The target is the bacterial flagellar secretion chaperone FliS.

Target sequence: MQYANAYQAYQHNRVSVESPAKLIEMLYEGILRFSSQAKRCIENEDIEKKIYYINRVTDIFTELLNILDYEKGGEVAVYLTGLYTHQIKVLTQANVENDASKIDLVLNVARGLLEAWREIHSDELA

Starting binder: SKERQKKILKEMKEAFEKREKEFEEAIAAASGEDRKKLKKALKRFILEYHVQKIALKHMWFVEDMQ

Predicted complex (target, then binder):
Amino acid sequence: MQYANAYQAYQHNRVSVESPAKLIEMLYEGILRFSSQAKRCIENEDIEKKIYYINRVTDIFTELLNILDYEKGGEVAVYLTGLYTHQIKVLTQANVENDASKIDLVLNVARGLLEAWREIHSDELA
Amino acid sequence: SKERQKKILKEMKEAFEKREKEFEEAIAAASGEDRKKLKKALKRFILEYHVQKIALKHMWFVEDMQ
Repeated sequence: MQYANAYQAYQHNRVSVESPAKLIEMLYEGILRFSSQAKRCIENEDIEKKIYYINRVTDIFTELLNILDYEKGGEVAVYLTGLYTHQIKVLTQANVENDASKIDLVLNVARGLLEAWREIHSDELA
Repeated sequence: SKERQKKILKEMKEAFEKREKEFEEAIAAASGEDRKKLKKALKRFILEYHVQKIALKHMWFVEDMQ
């Protein structure tokens, strides 16, 4: 619930409603930054910060799930739902097992999504 | 197997390229709002292709870890 409110505040303060492509780009970038921090925390055995950063990444995937528009997105919205949901499961496993290789899986997906998003929206994100 | 994975990716790429060309031809023949709608549909189709590929490779990596 707090993160639904944070998403509303984020949209209001940072990104106009006329730039949905930029919002998604920023969310993917956030996943990359927080996942990288979580991986370093696993390697450094910093349990409290690991949990913090994994929760931030989980919150971003949850917000991405909440803003999906099945009417406008069509089949791709269905694929993204499954993909995002599975990333949350992988993050939970990484957290419980202290497994940095599970964070690498999330990083690989997030990098792929960000690259595809930028390519498709290159004119809008310039 | 790695050979089966390569075959699947090759078939996906060939189907994608064929359909992408059809979109581009339709866009070139269209004007006004029809062209705008086709361009949006093409962007969605391209994203769908990338997401399907990302999801498939992700599941193959997960399987390799087990």

Every structure here is computed, and every verdict on binding comes from a predicted score for the interface rather than a measurement.

## Round 1: E48S

Problem: The binder's Glu48 rests against Val76 and Tyr79 of FliS, close to the like charge of the target's Glu75. What happens when E48S puts a small, uncharged residue there?

Solution: The mutation is predicted to be strongly deleterious, and the binder can no longer be placed reliably. Any relief from charge repulsion may be outweighed by lost packing or by serine's weak tendency to form helices. The starting binder remains the working design.

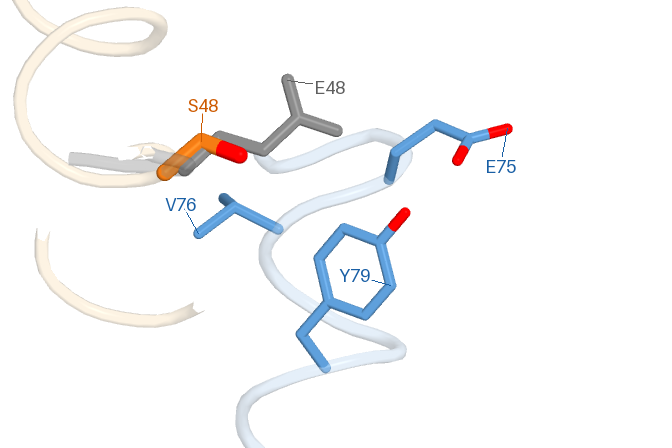
E48S overlaid on the earlier pose, with the old side chain in gray, the new one in orange, and target residues Glu75, Val76 and Tyr79 in blue. Dashes in these pictures mark polar contacts in a single prediction; only those that persist from model to model count as bonds in the text.

## Round 2: E48K

Problem: E48K keeps a long side chain beside the target's Val76 and Tyr79 but reverses its charge. How does a positive residue fare near the target's Glu75?

Solution: It is far inferior by the score, with no dependable binding geometry. The contacts don't explain this, since opposite charges would ordinarily attract.

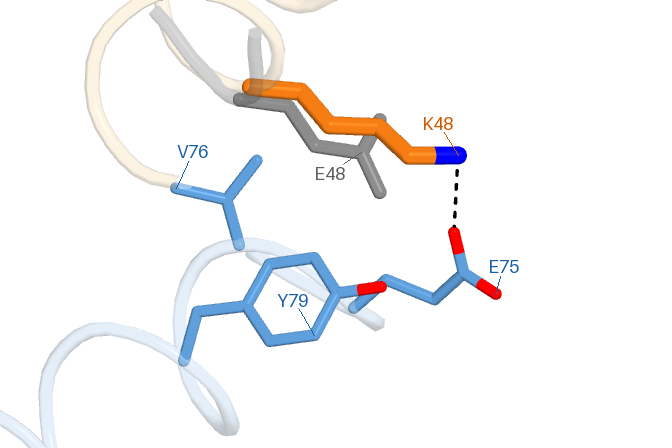
E48K beside target residues Glu75, Val76 and Tyr79.

## Round 3: F61S

Problem: Near the end of the binder's second helix, Phe61 lies against Leu105 of FliS. What does F61S do by trading the ring for a small polar group?

Solution: This change is predicted to be highly deleterious, and the binder's placement becomes uncertain. Serine may weaken the helix, or its hydroxyl may be a poor neighbor for leucine.

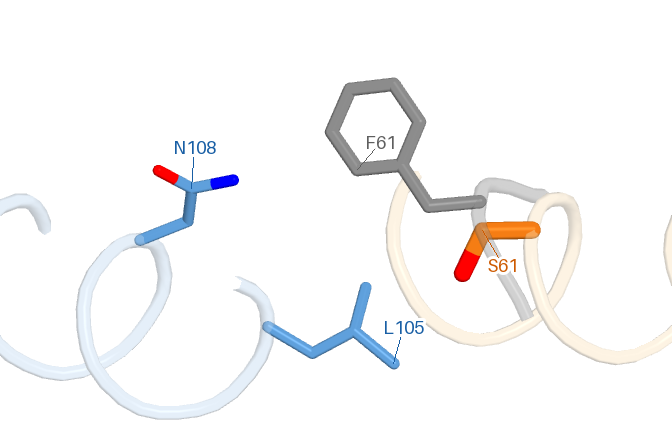
F61S overlaid on the earlier pose, near target residues Leu105 and Asn108.

## Round 4: V51L

Problem: The binder's Val51 sits among the target's Val76, Tyr79 and Leu80. How does this hydrophobic patch respond to the extra carbon of V51L?

Solution: By the score, the variant is far inferior, and no convincing complex emerges. The space probably fits valine closely, leaving little room for leucine's longer reach.

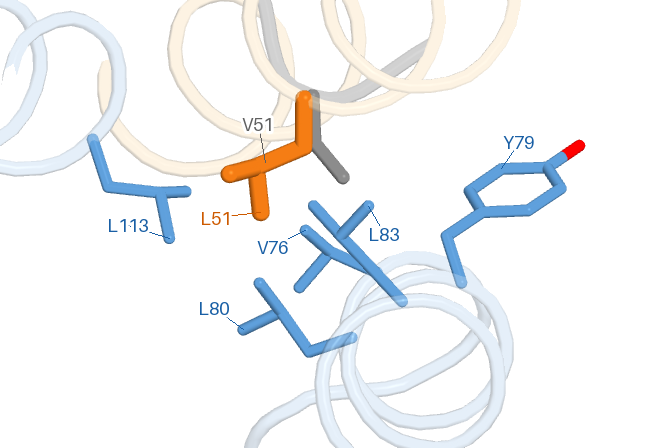
V51L overlaid on the earlier pose, among target residues Val76, Tyr79, Leu80, Leu83 and Leu113.

## Round 5: H58L

Problem: His58 of the binder forms hydrogen bonds with the target's His86 and Gln87 and touches its Val109. What follows when H58L makes the position purely hydrophobic?

Solution: The predicted effect is strongly deleterious, leaving the binding mode unresolved. Leucine's side chain cannot form hydrogen bonds, which suggests that those polar links help to position the helix.

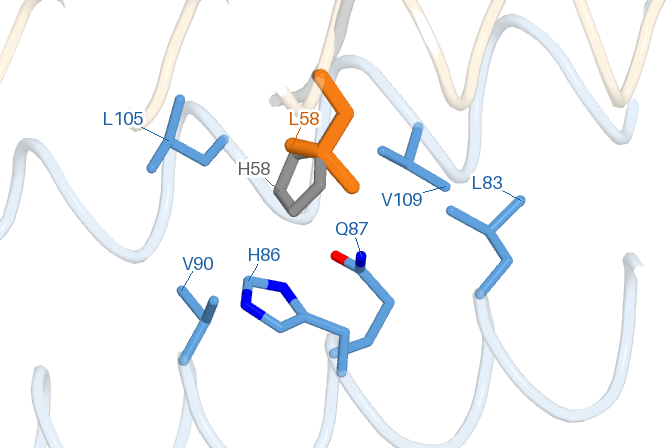
H58L overlaid on the earlier pose, with target residues including His86, Gln87 and Val109.

## Round 6: M65Q

Problem: The binder's Met65 lies across Ser101, Lys102 and Leu105 of FliS. How does M65Q, similar in length but polar, compare?

Solution: Glutamine is far inferior by the score, and the prediction settles on no trustworthy arrangement. Its amide is probably a poor substitute for methionine's nonpolar tip on this patch.

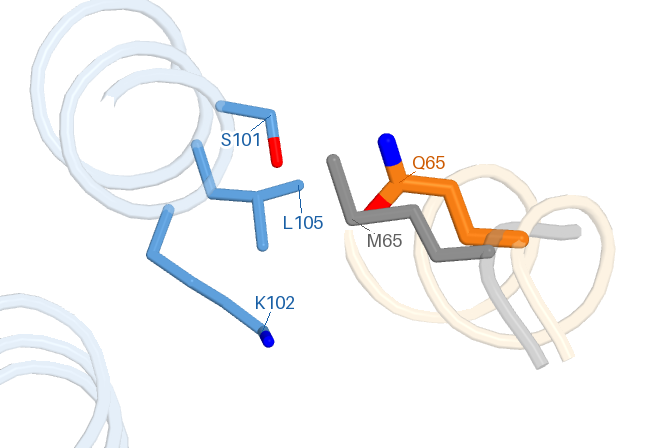
M65Q beside target residues Ser101, Lys102 and Leu105.

## Round 7: I46L

Problem: Ile46, in the binder's second helix, leans on the target's Ile120. Does it matter that I46L moves the side chain's branch one carbon farther from the backbone?

Solution: The mutation is predicted to be strongly beneficial, and it enters the working design. Leu46 meets the same Ile120, so its contact partner alone doesn't explain the gain. Leucine favors helices more than isoleucine does, and its shape may also fit more comfortably here.

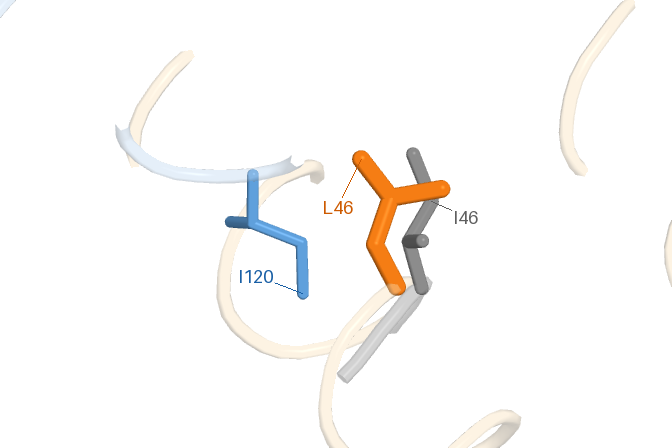
I46L next to target residue Ile120.

## Round 8: E48S

Problem: With Leu46 in place, the binder's Glu48 packs against just Val76 of FliS. How does E48S fare in this setting?

Solution: It is far inferior to the new working design by the score, and its position on FliS is uncertain. Glutamate seems to contribute more than its modest contact suggests, perhaps by stabilizing the binder's own helix.

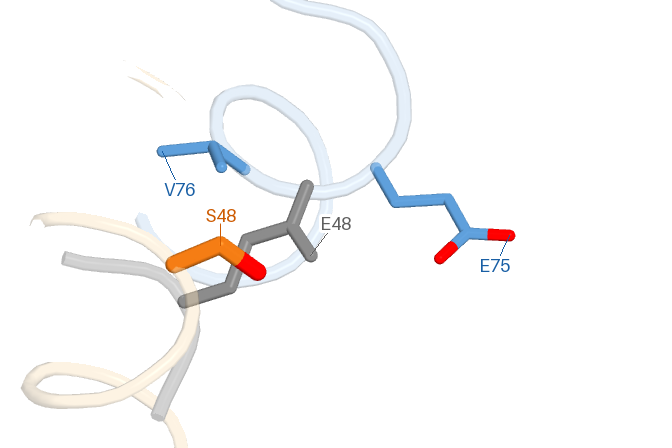
E48S near target residues Glu75 and Val76.

## Round 9: I54L

Problem: The binder's Ile54 nestles against the target's Val109, Gly112 and Leu113. What does an isoleucine-to-leucine swap, I54L, do here?

Solution: Here the swap is predicted to be severely deleterious, and no reliable complex is found. Glycine leaves a hollow on a helix surface, and isoleucine's branching may match this one in a way that leucine's cannot.

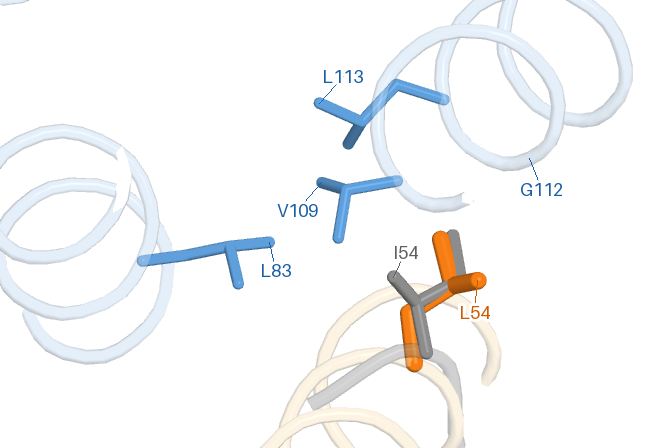
I54L among target residues Leu83, Val109, Gly112 and Leu113.

## Round 10: L47Y

Problem: Leu47 of the binder reaches into a cluster formed by Val76, Trp117 and Ile120 of FliS. What comes of adding an aromatic ring with L47Y?

Solution: The score puts tyrosine far below leucine, and the binder has no well-defined placement. The rigid ring may be too large for the cluster, and its hydroxyl would be costly to bury.

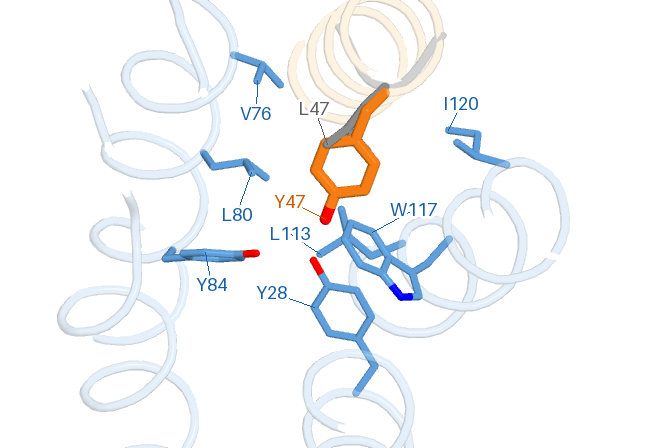
L47Y overlaid on the earlier pose, with target residues including Val76, Leu80, Trp117 and Ile120.

## Round 11: M65I

Problem: In the working design, Met65 touches the target's Ser101 and Leu105. How does M65I, hydrophobic but shorter and branched, perform?

Solution: It is predicted to be strongly deleterious. Ile65 still meets the target's Leu105, but touches Lys102 in place of Ser101. Together with the glutamine result, this suggests that the site favors a side chain that is both flexible and nonpolar.

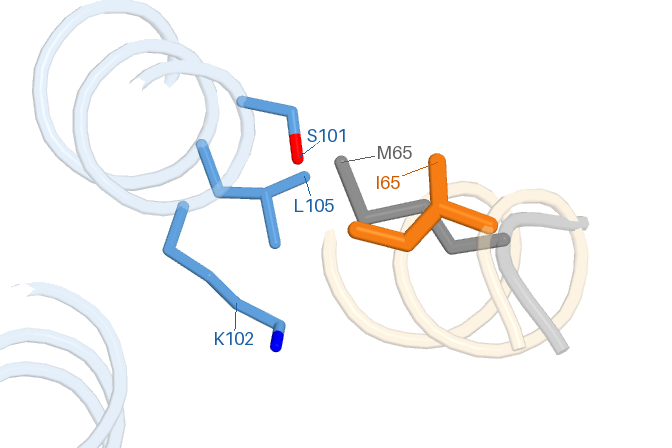
M65I beside target residues Ser101, Lys102 and Leu105.

## Round 12: Q52M

Problem: The binder's Gln52 lies against Tyr79 of FliS and forms a hydrogen bond with it. What happens when Q52M replaces the amide with a thioether?

Solution: Methionine proves far inferior by the score, leaving the arrangement of the two chains in doubt. It could plausibly still pack against a tyrosine ring, so the loss of the polar amide is the likelier cause.

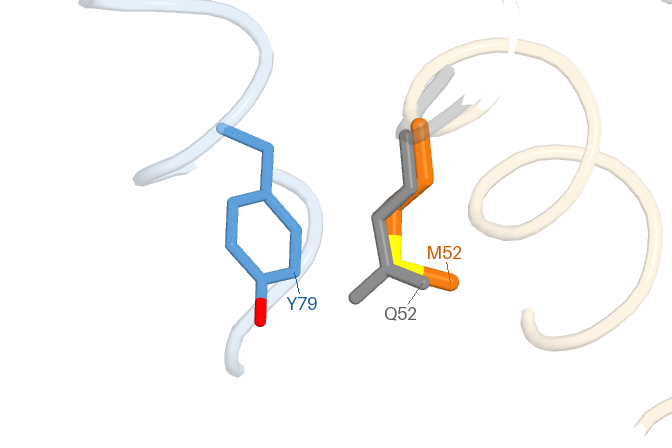
Q52M overlaid on the earlier pose, next to target residue Tyr79.

## Round 13: A55F

Problem: Ala55 of the binder only grazes the target's Leu83. What does a much larger hydrophobic side chain, A55F, do with that space?

Solution: The mutation is predicted to be highly deleterious. Phe55 does press against Leu83, but the binder shifts, and its His58 no longer packs against the target's His86. The ring appears to gain a local contact at the expense of the wider fit.

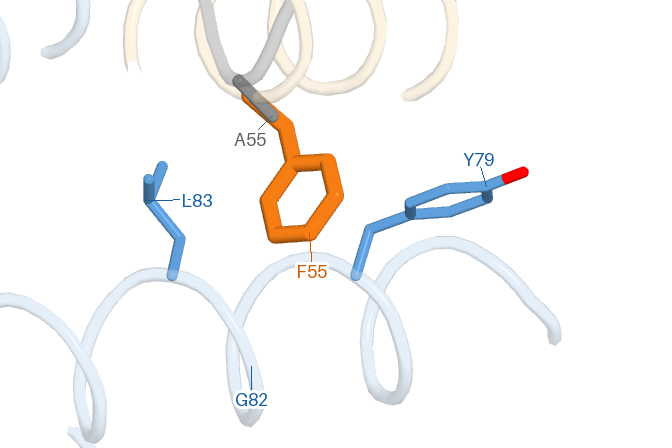
A55F near target residues Tyr79, Gly82 and Leu83.

## Round 14: L47K

Problem: L47K places a flexible, charged side chain where the binder's Leu47 meets the target's Val76, Trp117 and Ile120. How does the cluster respond?

Solution: Lysine is far inferior by the score and yields no credible binding mode. Burying a charge among hydrophobic residues is probably too costly. Considered alongside tyrosine, it points to a need for a medium-sized, nonpolar side chain.

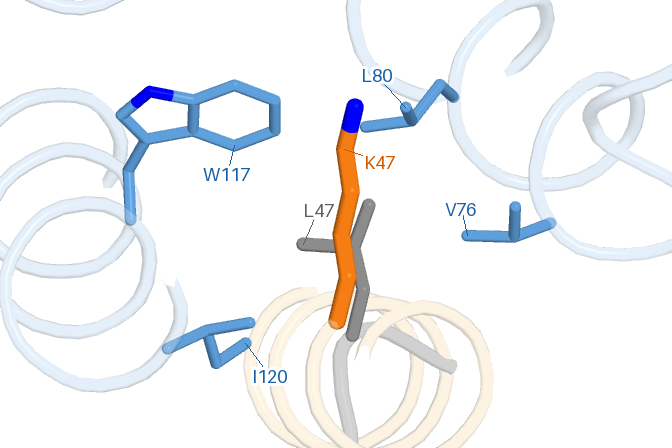
L47K overlaid on the earlier pose, among target residues Val76, Leu80, Trp117 and Ile120.

## Round 15: F61A

Problem: The ring of the binder's Phe61 rests on Leu105 of FliS. What is the effect of trimming the side chain to a methyl group with F61A?

Solution: The change is predicted to be beneficial, and it joins I46L in the working design. Ala61 makes only glancing contact with Leu105, so the ring appears dispensable. Alanine is nonpolar and strongly favors helices, which may explain why it fares differently from serine. The comparison is imperfect, though, because F61S was made without Leu46.

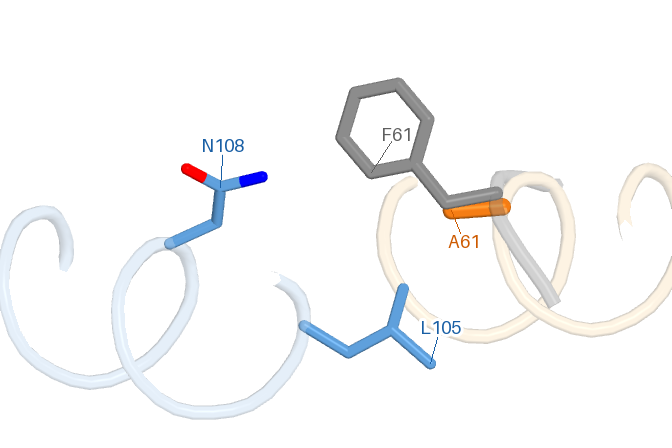
F61A near target residues Leu105 and Asn108.

## Round 16: E48S

Problem: The working design now carries Leu46 and Ala61, and its Glu48 still touches the target's Val76. What does E48S do on this background?

Solution: Again it is predicted to be strongly deleterious, with no secure placement, so Glu48 stays. The same outcome on three backgrounds suggests a preference that is independent of the changes at positions 46 and 61.

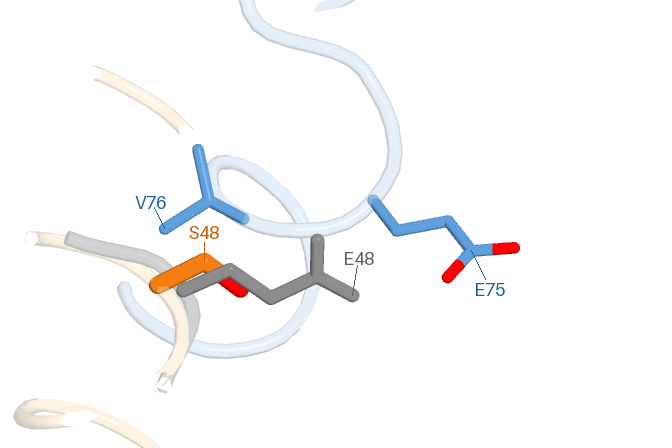
E48S overlaid on the earlier pose, near target residues Glu75 and Val76.

## What FliS wants from a binder

The best design of the series carries I46L/F61A. It is far superior to the starting binder by the score, and its interface is predicted with confidence.

Final binder: SKERQKKILKEMKEAFEKREKEFEEAIAAASGEDRKKLKKALKRFLLEYHVQKIALKHMWAVEDMQ

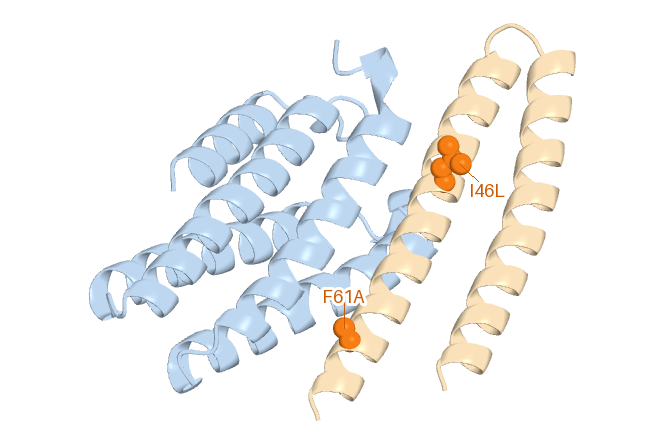
The whole final complex, with FliS in pale blue, the binder in pale orange, and the side chains changed by I46L/F61A as orange spheres.

The predictions favor a binder whose second helix presents closely fitted hydrophobic side chains. Leucine suits position 46, against the target's Ile120, and position 47, against its Val76, Trp117 and Ile120. Residues that branch next to the backbone are preferred to leucine farther along: Val51 on the target's Tyr79 and Leu80, and Ile54 over its Val109, Gly112 and Leu113. Near the helix end, flexible Met65 reaches the target's Ser101 and Leu105, while alanine is favored over phenylalanine at binder positions 55 and 61.

Around this core, the predictions favor keeping the binder's polar residues: His58 for hydrogen bonds to the target's His86 and Gln87, Gln52 beside its Tyr79, and Glu48 against its Val76. The binder's Lys43 also forms modelled salt bridges with the target's Asp123 and Glu124, though no round tests their value.

The changes to avoid, by these predictions, are extra bulk at binder positions 47, 51 and 55, a charge at 47, serine or lysine at 48, serine at 61, nonpolar replacements at 52 and 58, and a polar or branched substitute at 65.